Designing a nanobody against a cysteine-rich CPXCG protein

How does a binder grip a surface that is both strongly acidic and, in patches, greasy? This site on a bacterial cysteine-rich CPXCG protein combines a carboxylate-rich loop with strands bearing hydrophobic side chains. Covering the greasy parts is usually favorable, but burying a charge without a partner is costly.

Target sequence: MSDETFDDQDEWRPEDDEAPIVASPGELTPLPYSCAACGEINETQLDLSGGYTQEYVEDCTVCCRPNILTIAVDEESLEVSISNELEYDC

Starting nanobody: QVQLVESGGGLVQAGGSLRLSCAASGATLRNYIITWFRQAPGKEREFVAAVILALGSETYLPSVKGRFTISRDNAKNTVYLQMSSLKPEDTAVYYCGGYRLSNADPDKGDYYWGQGTQVTVSS

This is the structural model for those sequences.
């Protein structure tokens, strides 16, 4: 979130390059993932109303191989983690 | 402009280990997906592993999962691929590619490749 709050009176942000992706209640959160078959970048839309632990399948937009997405959201910080693997029955 | 340089390849016995490096210059890697691909002679390029640096999310080809691990060193702006339990079928030229997250179209813009590093696993 680039805002005037870090408008660098002291311009000290040495390595804030790992800020986590945080879910927002009431909004979809776009999450990228790489297809586990072909490596092509895909995007899913996390809907937090589905819970803090979700698992569902999406087909890769390039190779059409189905990926099982596993998404975990920390209930306090709302930090998101995502992992994916190929669904066995292509 | 972003440049990616692979290093760390070599000749190794089956069962051995190597660590490949993907060093970036010209941008911090924060907004990038770093992907490792490999290509053996006469074969198509094959996905190996990826990390989405903003999420810390790692994805692995099933045949390398558990044997290969991605790590990073933010101070060096570098992503590593630790390869263990190497097999002759892992022999290939390994490439790292970078893709900027703000570009969702896979045929567009900010997609970068290194020159590749040879990995040879002897039986």
């Amino acid at each position: 979130m680039s805002d005037e709050t870090f408008d660098d009176q002291d311009e000290w942000r040495p390595e804030d390059d790992e800020a986590p992706i945080v879910a927002s209640p009431g909004e979809l959160t776009p999450l990228p993932y790489s297809c586990a078959a072909c490596g092509e970048i895909n995007e899913t839309q996390l809907d937090l109303s589905g819970g803090y632990t979700q698992e569902y399948v999406e087909d890769c937009t390039v190779c059409c191989r189905p990926n099982i997405l596993t998404i975990a959201v920390d209930e306090e910080s709302l930090e998101v983690s995502i992992s994916n693997e190929l669904e066995y029955d292509c | 402009q972003v440049q990616l340089v692979e290093s760390g390849g070599g000749l190794v016995q089956a069962g051995g280990s190597l660590r490949l490096s993907c060093a970036a210059s010209g941008a911090t890697l924060r907004n990038y997906i770093i992907t490792w691909f490999r290509q053996a002679p006469g074969k198509e390029r094959e996905f190996v592993a990826a990390v989405i640096l903003a999420l810390g999310s790692e994805t692995y080809l099933p045949s390398v999962k558990g044997r290969f691990t991605i790590s990073r060193d933010n101070a060096k702006n570098t992503v590593y691929l630790q390869m263990s339990s190497l097999k002759p079928e892992d022999t290939a030229v390994y490439y790292c590619g970078g893709y900027r997250l703000s570009n969702a179209d896979p045929d567009k813009g900010d997609y970068y490749w290194g020159q590749g590093t040879q990995v040879t696993v002897s039986s």

Every structure and outcome here is computed, with changes in binding inferred from how well modelled interfaces rate, not from measurement. Numbering is sequential along each chain, without an antibody scheme. Each candidate makes one or two swaps in the working design, the best binder so far, and is compared with it.

1. What happens when CDR3 takes A104L and D107G? Prediction: affinity rises. Neither position holds a steady contact with the target before or after, so contacts do not explain the gain. Removing a negative charge near an acidic protein could help, but the two swaps cannot be separated. Both enter the working design.

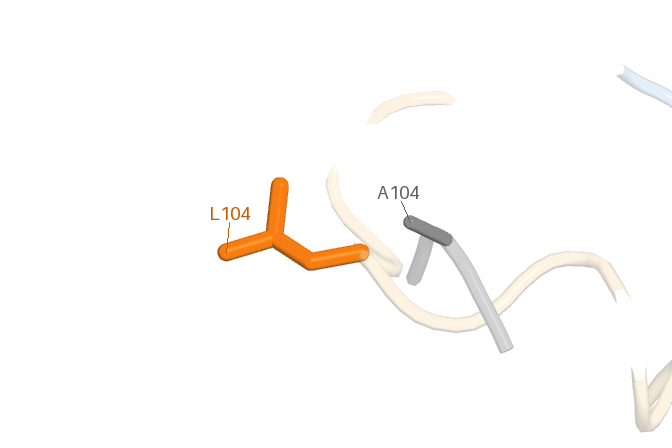
A104L, with no target residue near enough to draw; close-ups show old side chains in gray, new ones in orange and target residues in blue. In every panel, a dashed line is a polar contact in that particular model; only those that persist from model to model count as bonds in the text.

2. What does Y111W, alone in CDR3, do? Prediction: it stabilizes the complex. Tyrosine rests against the target's Ile41, and tryptophan keeps that partner. The broader indole ring probably covers this branched hydrophobic side chain better, alongside the binder's Ile33 and Tyr99. Trp111 is carried forward.

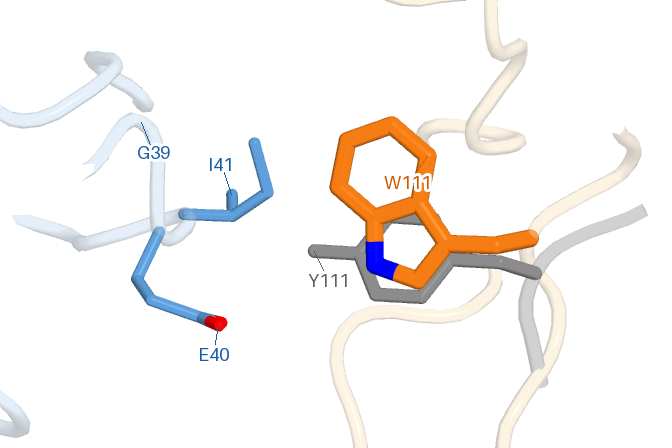
Y111W near target Gly39, Glu40 and Ile41.

3. How does CDR3 respond to D105P with D110Y? Prediction: affinity is essentially unchanged. Neither aspartate has a steady partner; Pro105 only grazes target Glu43, and Tyr110 finds none. Elsewhere, binder Leu55 gains target Ile82, while binder Ile52 and Leu101 lose target Tyr33 and Pro32, respectively. Shedding negative charge is evidently no guarantee of improvement, and the working design stands.

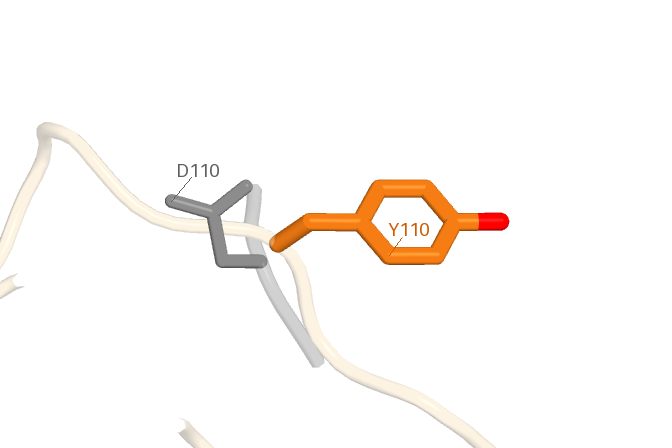
D110Y, with the old binder laid onto the new pose and no target residue close enough to draw.

4. What about R30I in CDR1 with S57V in CDR2? Prediction: affinity falls. Ile30 lies against target Glu18 as arginine did, Val57 presses on target Ile82 where serine only brushed it, and the pose shifts. Both swaps give up hydrogen-bonding groups, which may matter beside a carboxylate and an exposed strand backbone. Neither is kept.

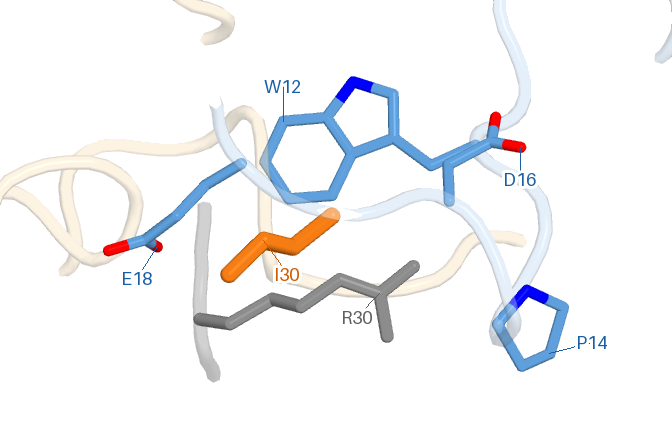
R30I among target Trp12, Pro14, Asp16 and Glu18.

5. Suppose two aromatic rings arrive, N31Y in CDR1 and L55F in CDR2? Prediction: the pair greatly destabilizes the complex. Position 31 loses its faint contact with target Asp17. Phe55 keeps leucine's partners, target Ile21 and Pro32, and adds Leu31. Touching more residues need not mean fitting them better, though either swap could be responsible. Both are dropped.

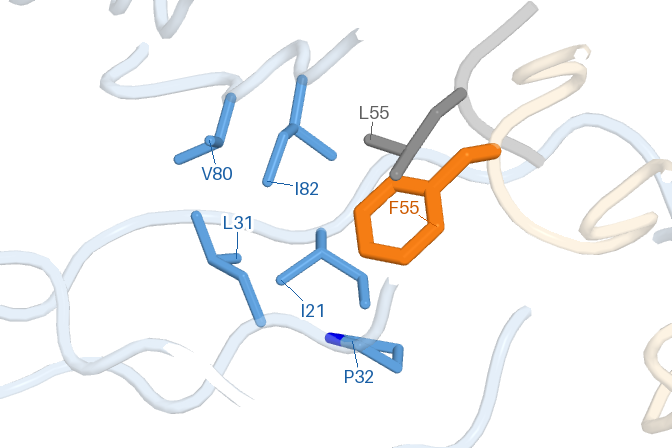
L55F with target Ile21, Leu31, Pro32, Val80 and Ile82.

6. And if L55F comes with its CDR2 neighbor S57W? Prediction: affinity drops. Phe55 adds target Ala19 to leucine's partners, and Trp57 spreads over target Ile21, Pro32, Ser81 and Ile82, far beyond serine's reach. However, the pose moves, and binder Ile52 and Leu101 lose their hold on target Tyr33 and Pro32. Two large rings may displace existing packing, and the candidate is set aside.

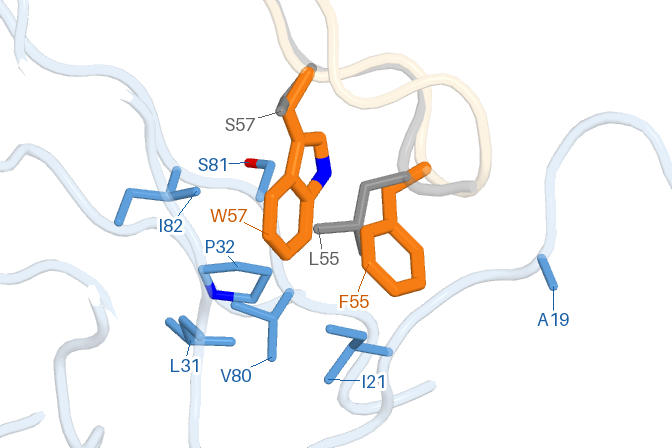
L55F and S57W near target Ala19, Ile21, Pro32, Ser81 and Ile82, with the old binder laid onto the new pose.

7. What follows from L55S with T59L, both in CDR2? Prediction: affinity falls steeply, and no reliable pose emerges. In the working design, Leu55 covers target Ile21 and Pro32, while Thr59 sits on target Ala36 and hydrogen-bonds to Asn84. Serine offers little hydrophobic surface and leucine has no hydroxyl, so two anchors plausibly go at once. The working design stays.

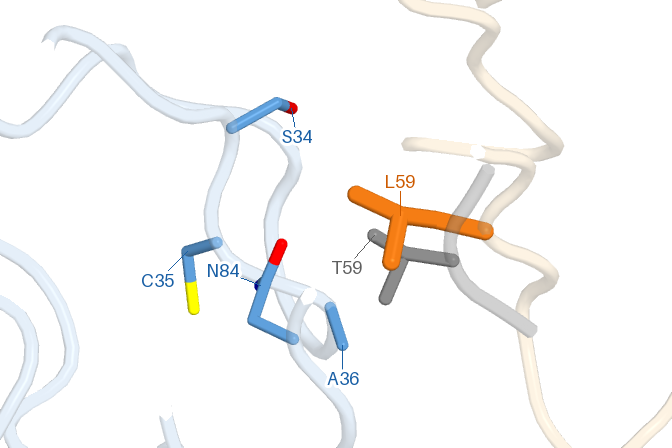
T59L beside target Ser34, Cys35, Ala36 and Asn84.

8. Where do R30F and L55Q leave the interface? Prediction: the complex is destabilized. Phe30 extends arginine's contact with target Glu18 to Ala19. Gln55 still reaches target Ile21 and Pro32, but binder Ile52 loses target Tyr33. A polar amide on a greasy patch is a likely cost, and it could mask any benefit from the ring. Neither swap is retained.

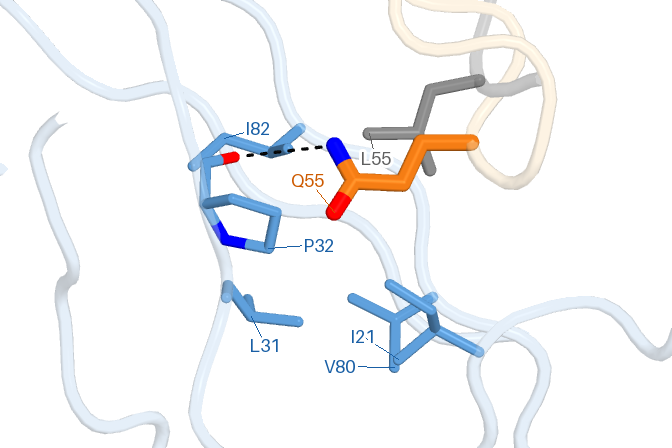
L55Q amid target Ile21, Leu31, Pro32, Val80 and Ile82.

9. What comes of L55I together with L104R in CDR3? Prediction: affinity declines. Ile55 holds target Ile21 but releases Pro32, and Arg104 loses leucine's light contact with target Ile41 and Glu43. The pose shifts, bringing binder Arg30 onto target Glu15 and taking binder Ile52 off target Tyr33. Branching nearer the backbone may spoil the fit at 55, and the new charge finds no steady partner. The pair is discarded.

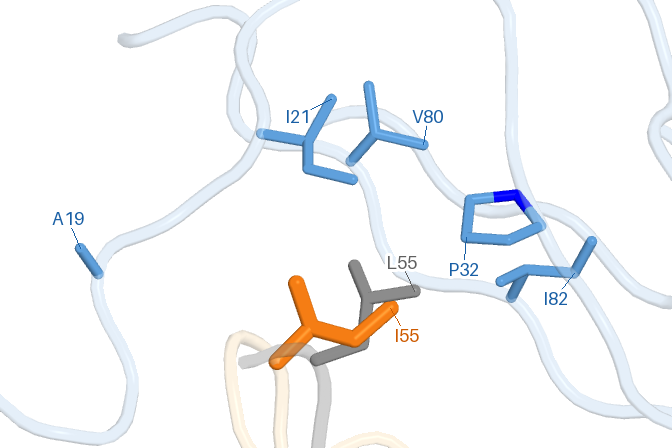
L55I near target Ala19, Ile21, Pro32, Val80 and Ile82.

10. How does R30Y fare with S102L in CDR3? Prediction: together they stabilize the complex. Tyr30 keeps arginine's packing against target Glu18 and adds a hydrogen bond to the backbone of target Ala19. Position 102 has no lasting contact in either form. A ring that both packs and hydrogen-bonds is the likelier explanation, although it is not tested alone. Both swaps join the working design.

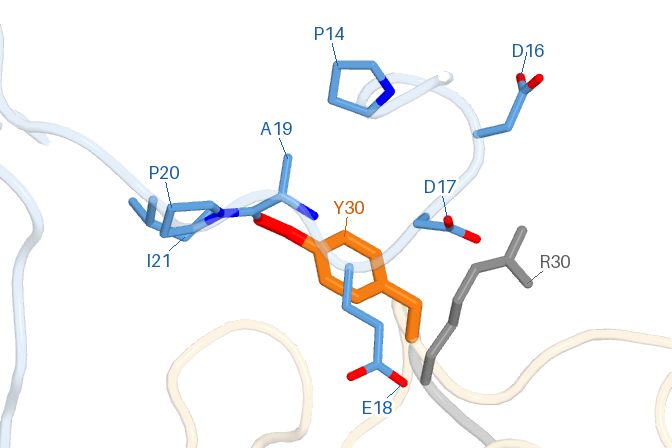
R30Y along target Asp17, Glu18, Ala19, Pro20 and Ile21.

11. What if L55Y accompanies the reversal W111Y? Prediction: affinity falls sharply. Tyr55 trades target Pro32 for Ile82, and Tyr111 only skims target Ile41. Binder Phe47 and Ser57 pick up target Ala37 and Ser83, but Tyr30's hydrogen bond disappears, as does the packing of binder Ile52 on target Pro32 and binder Ser57 on target Ile82. Candidate 2 suggests that losing tryptophan explains part of the fall. Leu55 and Trp111 remain.

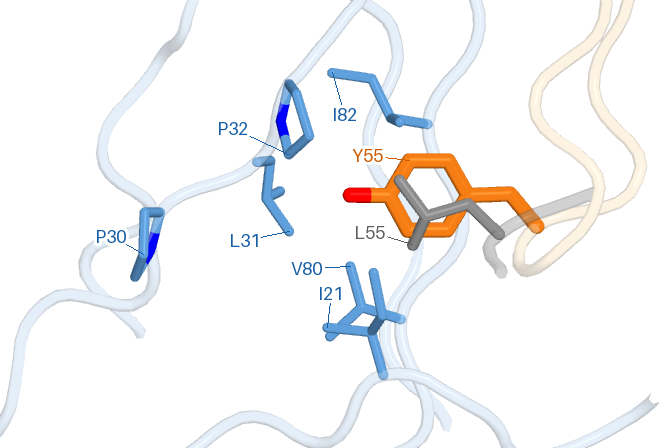
L55Y with target Ile21, Leu31, Pro32, Val80 and Ile82.

12. What is the effect of G56N in CDR2 with R100S in CDR3? Prediction: affinity rises. Asn56 lightly touches target Ser81 and Ile82, where glycine had no steady contact; position 100 has none before or after. Next door, binder Leu55 gains packing on target Val80 and Ile82 and a backbone-to-backbone hydrogen bond with Ile82, although binder Ile52 and Thr59 lose target Tyr33 and Ser34. Asparagine may settle CDR2 against the strand, but the credit belongs to the pair, and both are adopted.

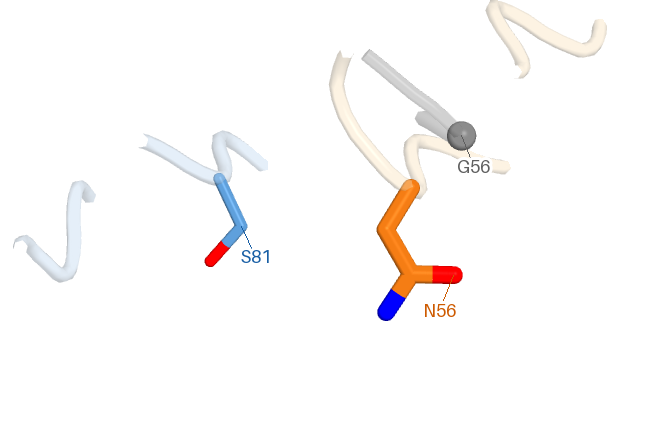
G56N beside target Ser81.

13. How does the complex take Y30R with L53P in CDR2? Prediction: it is destabilized. Tyr30 lies along target Glu18 and Ala19 and bonds to the latter's backbone, whereas arginine scarcely reaches Glu18. Position 53 has no steady partner either way, though proline could alter the loop. The lost CDR1 contacts offer a reasonable explanation, and the working design holds.

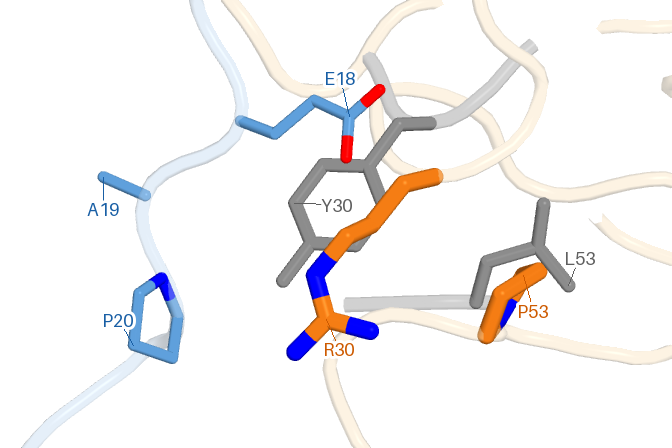
Y30R and L53P, with target Glu18, Ala19 and Pro20.

14. What does L55P do by itself? Prediction: affinity suffers a large fall. Proline touches target Ile21, Leu31, Pro32 and Ile82 but loses Val80 and the backbone bond to Ile82. As the pose shifts, binder Asn56 takes over that bond and binder Thr59 regains target Ser34, while binder Ala54, Leu61 and Leu104 lose target Ile21, Ala37 and Pro32, respectively. Proline lacks a backbone NH and restricts the loop, so both shape and bonding probably suffer. Leucine stays.

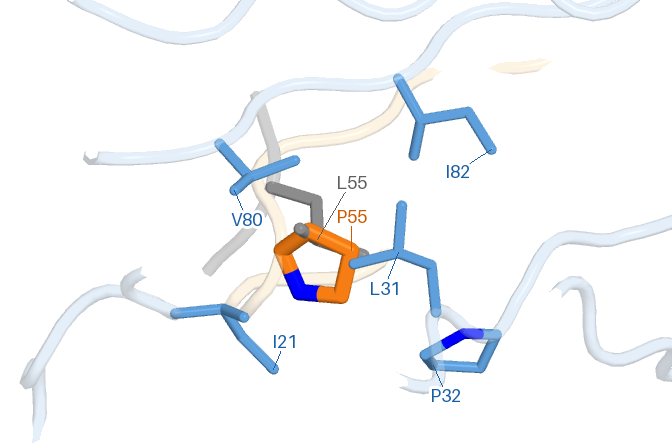
L55P among target Ile21, Leu31, Pro32, Val80 and Ile82.

15. Does N103E in CDR3 change anything? Prediction: affinity holds about level. Neither side chain makes steady contact with the target, so the extra negative charge presumably stays in solvent. The swap is not carried forward.

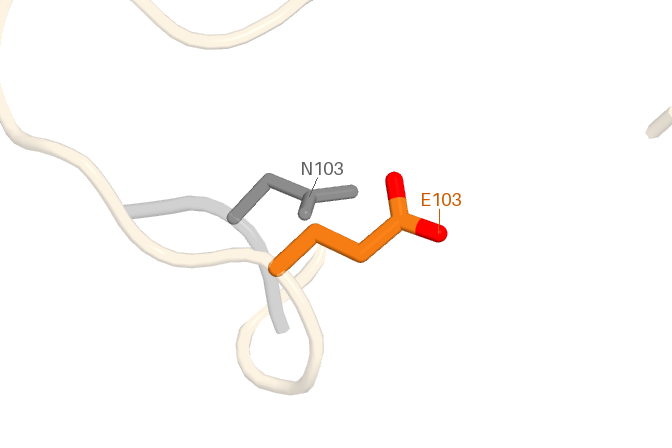
N103E, with no target residue within drawing range.

16. What results from L55F with T59V? Prediction: the complex is strongly destabilized. Phe55 retains target Ile21, Pro32 and Ile82 but loses Val80 and the backbone bond. Val59, shaped like threonine but without its hydroxyl, touches target Ala36 and Asn84 yet no longer hydrogen-bonds to Asn84. Binder Leu61 also leaves target Ala37. Either lost bond could contribute, and neither swap survives.

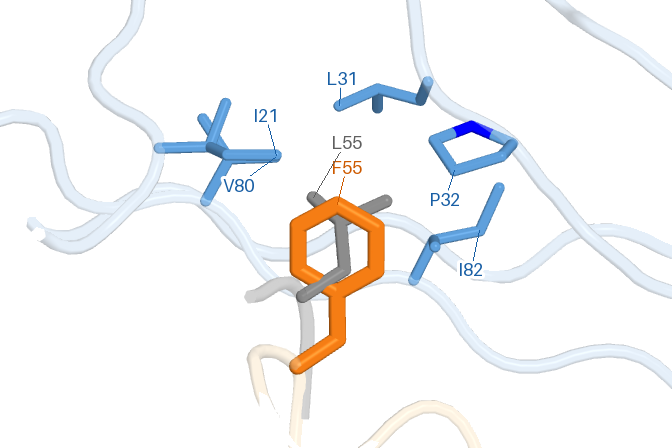
L55F against target Ile21, Leu31, Pro32, Val80 and Ile82.

17. How does Y30R behave alongside G109L in CDR3? Prediction: affinity drops heavily. Arg30 hydrogen-bonds to the backbone of target Asp17, Glu18 and Ala19 and packs on the first two, giving up tyrosine's packing on Ala19. Position 109 has no steady contact before or after. Meanwhile, binder Leu55 loses its backbone bond to target Ile82, and binder Leu61 loses target Ala37. Those losses, or strain from replacing a flexible glycine, may outweigh the new bonds. The working design is unchanged.

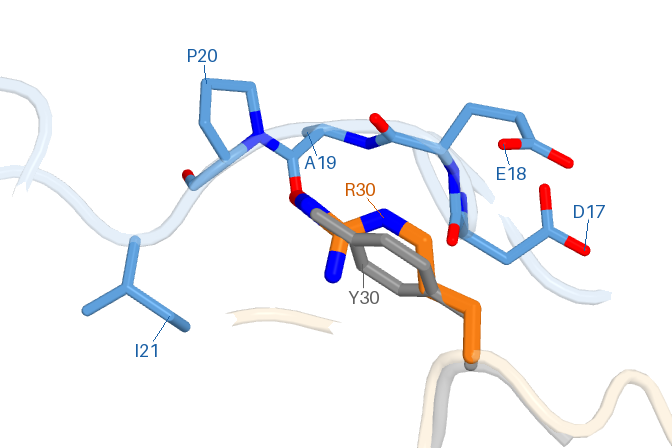
Y30R beside target Asp17, Glu18, Ala19, Pro20 and Ile21.

The best design overall is candidate 12, carrying R30Y, G56N, R100S, S102L, A104L, D107G and Y111W. Its predicted affinity is far above that of the start, though the modelled interface is only moderately confident.

Final sequence: QVQLVESGGGLVQAGGSLRLSCAASGATLYNYIITWFRQAPGKEREFVAAVILALNSETYLPSVKGRFTISRDNAKNTVYLQMSSLKPEDTAVYYCGGYSLLNLDPGKGDWYWGQGTQVTVSS

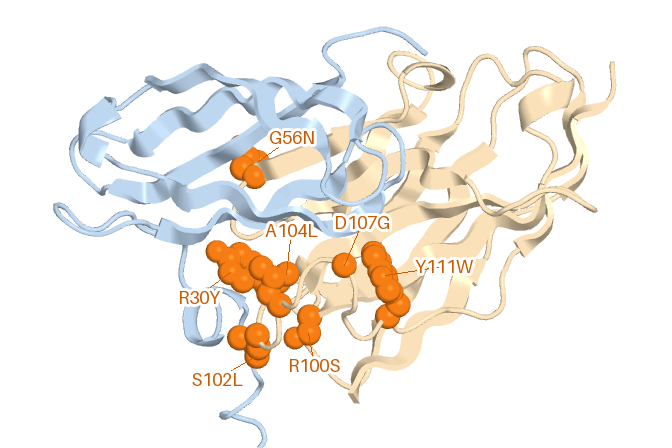
The final complex, with the target pale blue, the binder pale orange and side chains that differ from the start as orange spheres.

So what does this target want? The predictions favor leucine at binder position 55, nestled among target Ile21, Pro32, Val80 and Ile82 with its backbone bonded to Ile82. Every candidate replacing it lowers predicted affinity, although only proline is tested alone. Nearby, they favor small hydroxyl side chains: Ser57 for the backbone of target Ile82 and Thr59 for target Asn84. Asn56 accompanies the closer fit to this strand.

Target Ile41 is best served by tryptophan at binder position 111, and target Glu18 and Ala19 appear to prefer tyrosine at 30. The final model also has untested framework contacts, including binder Phe47 on target Ala36, Cys38 and Gly39, and a salt bridge from binder Lys65 to target Glu85.

The predictions argue against rings, polar groups or altered branching at 55, and against trading the hydroxyls at 57 and 59 for hydrophobic side chains. Nor do they reward simply adding arginine to match the target's acidity. They favor well-fitted hydrophobic packing, held in place by specific hydrogen bonds.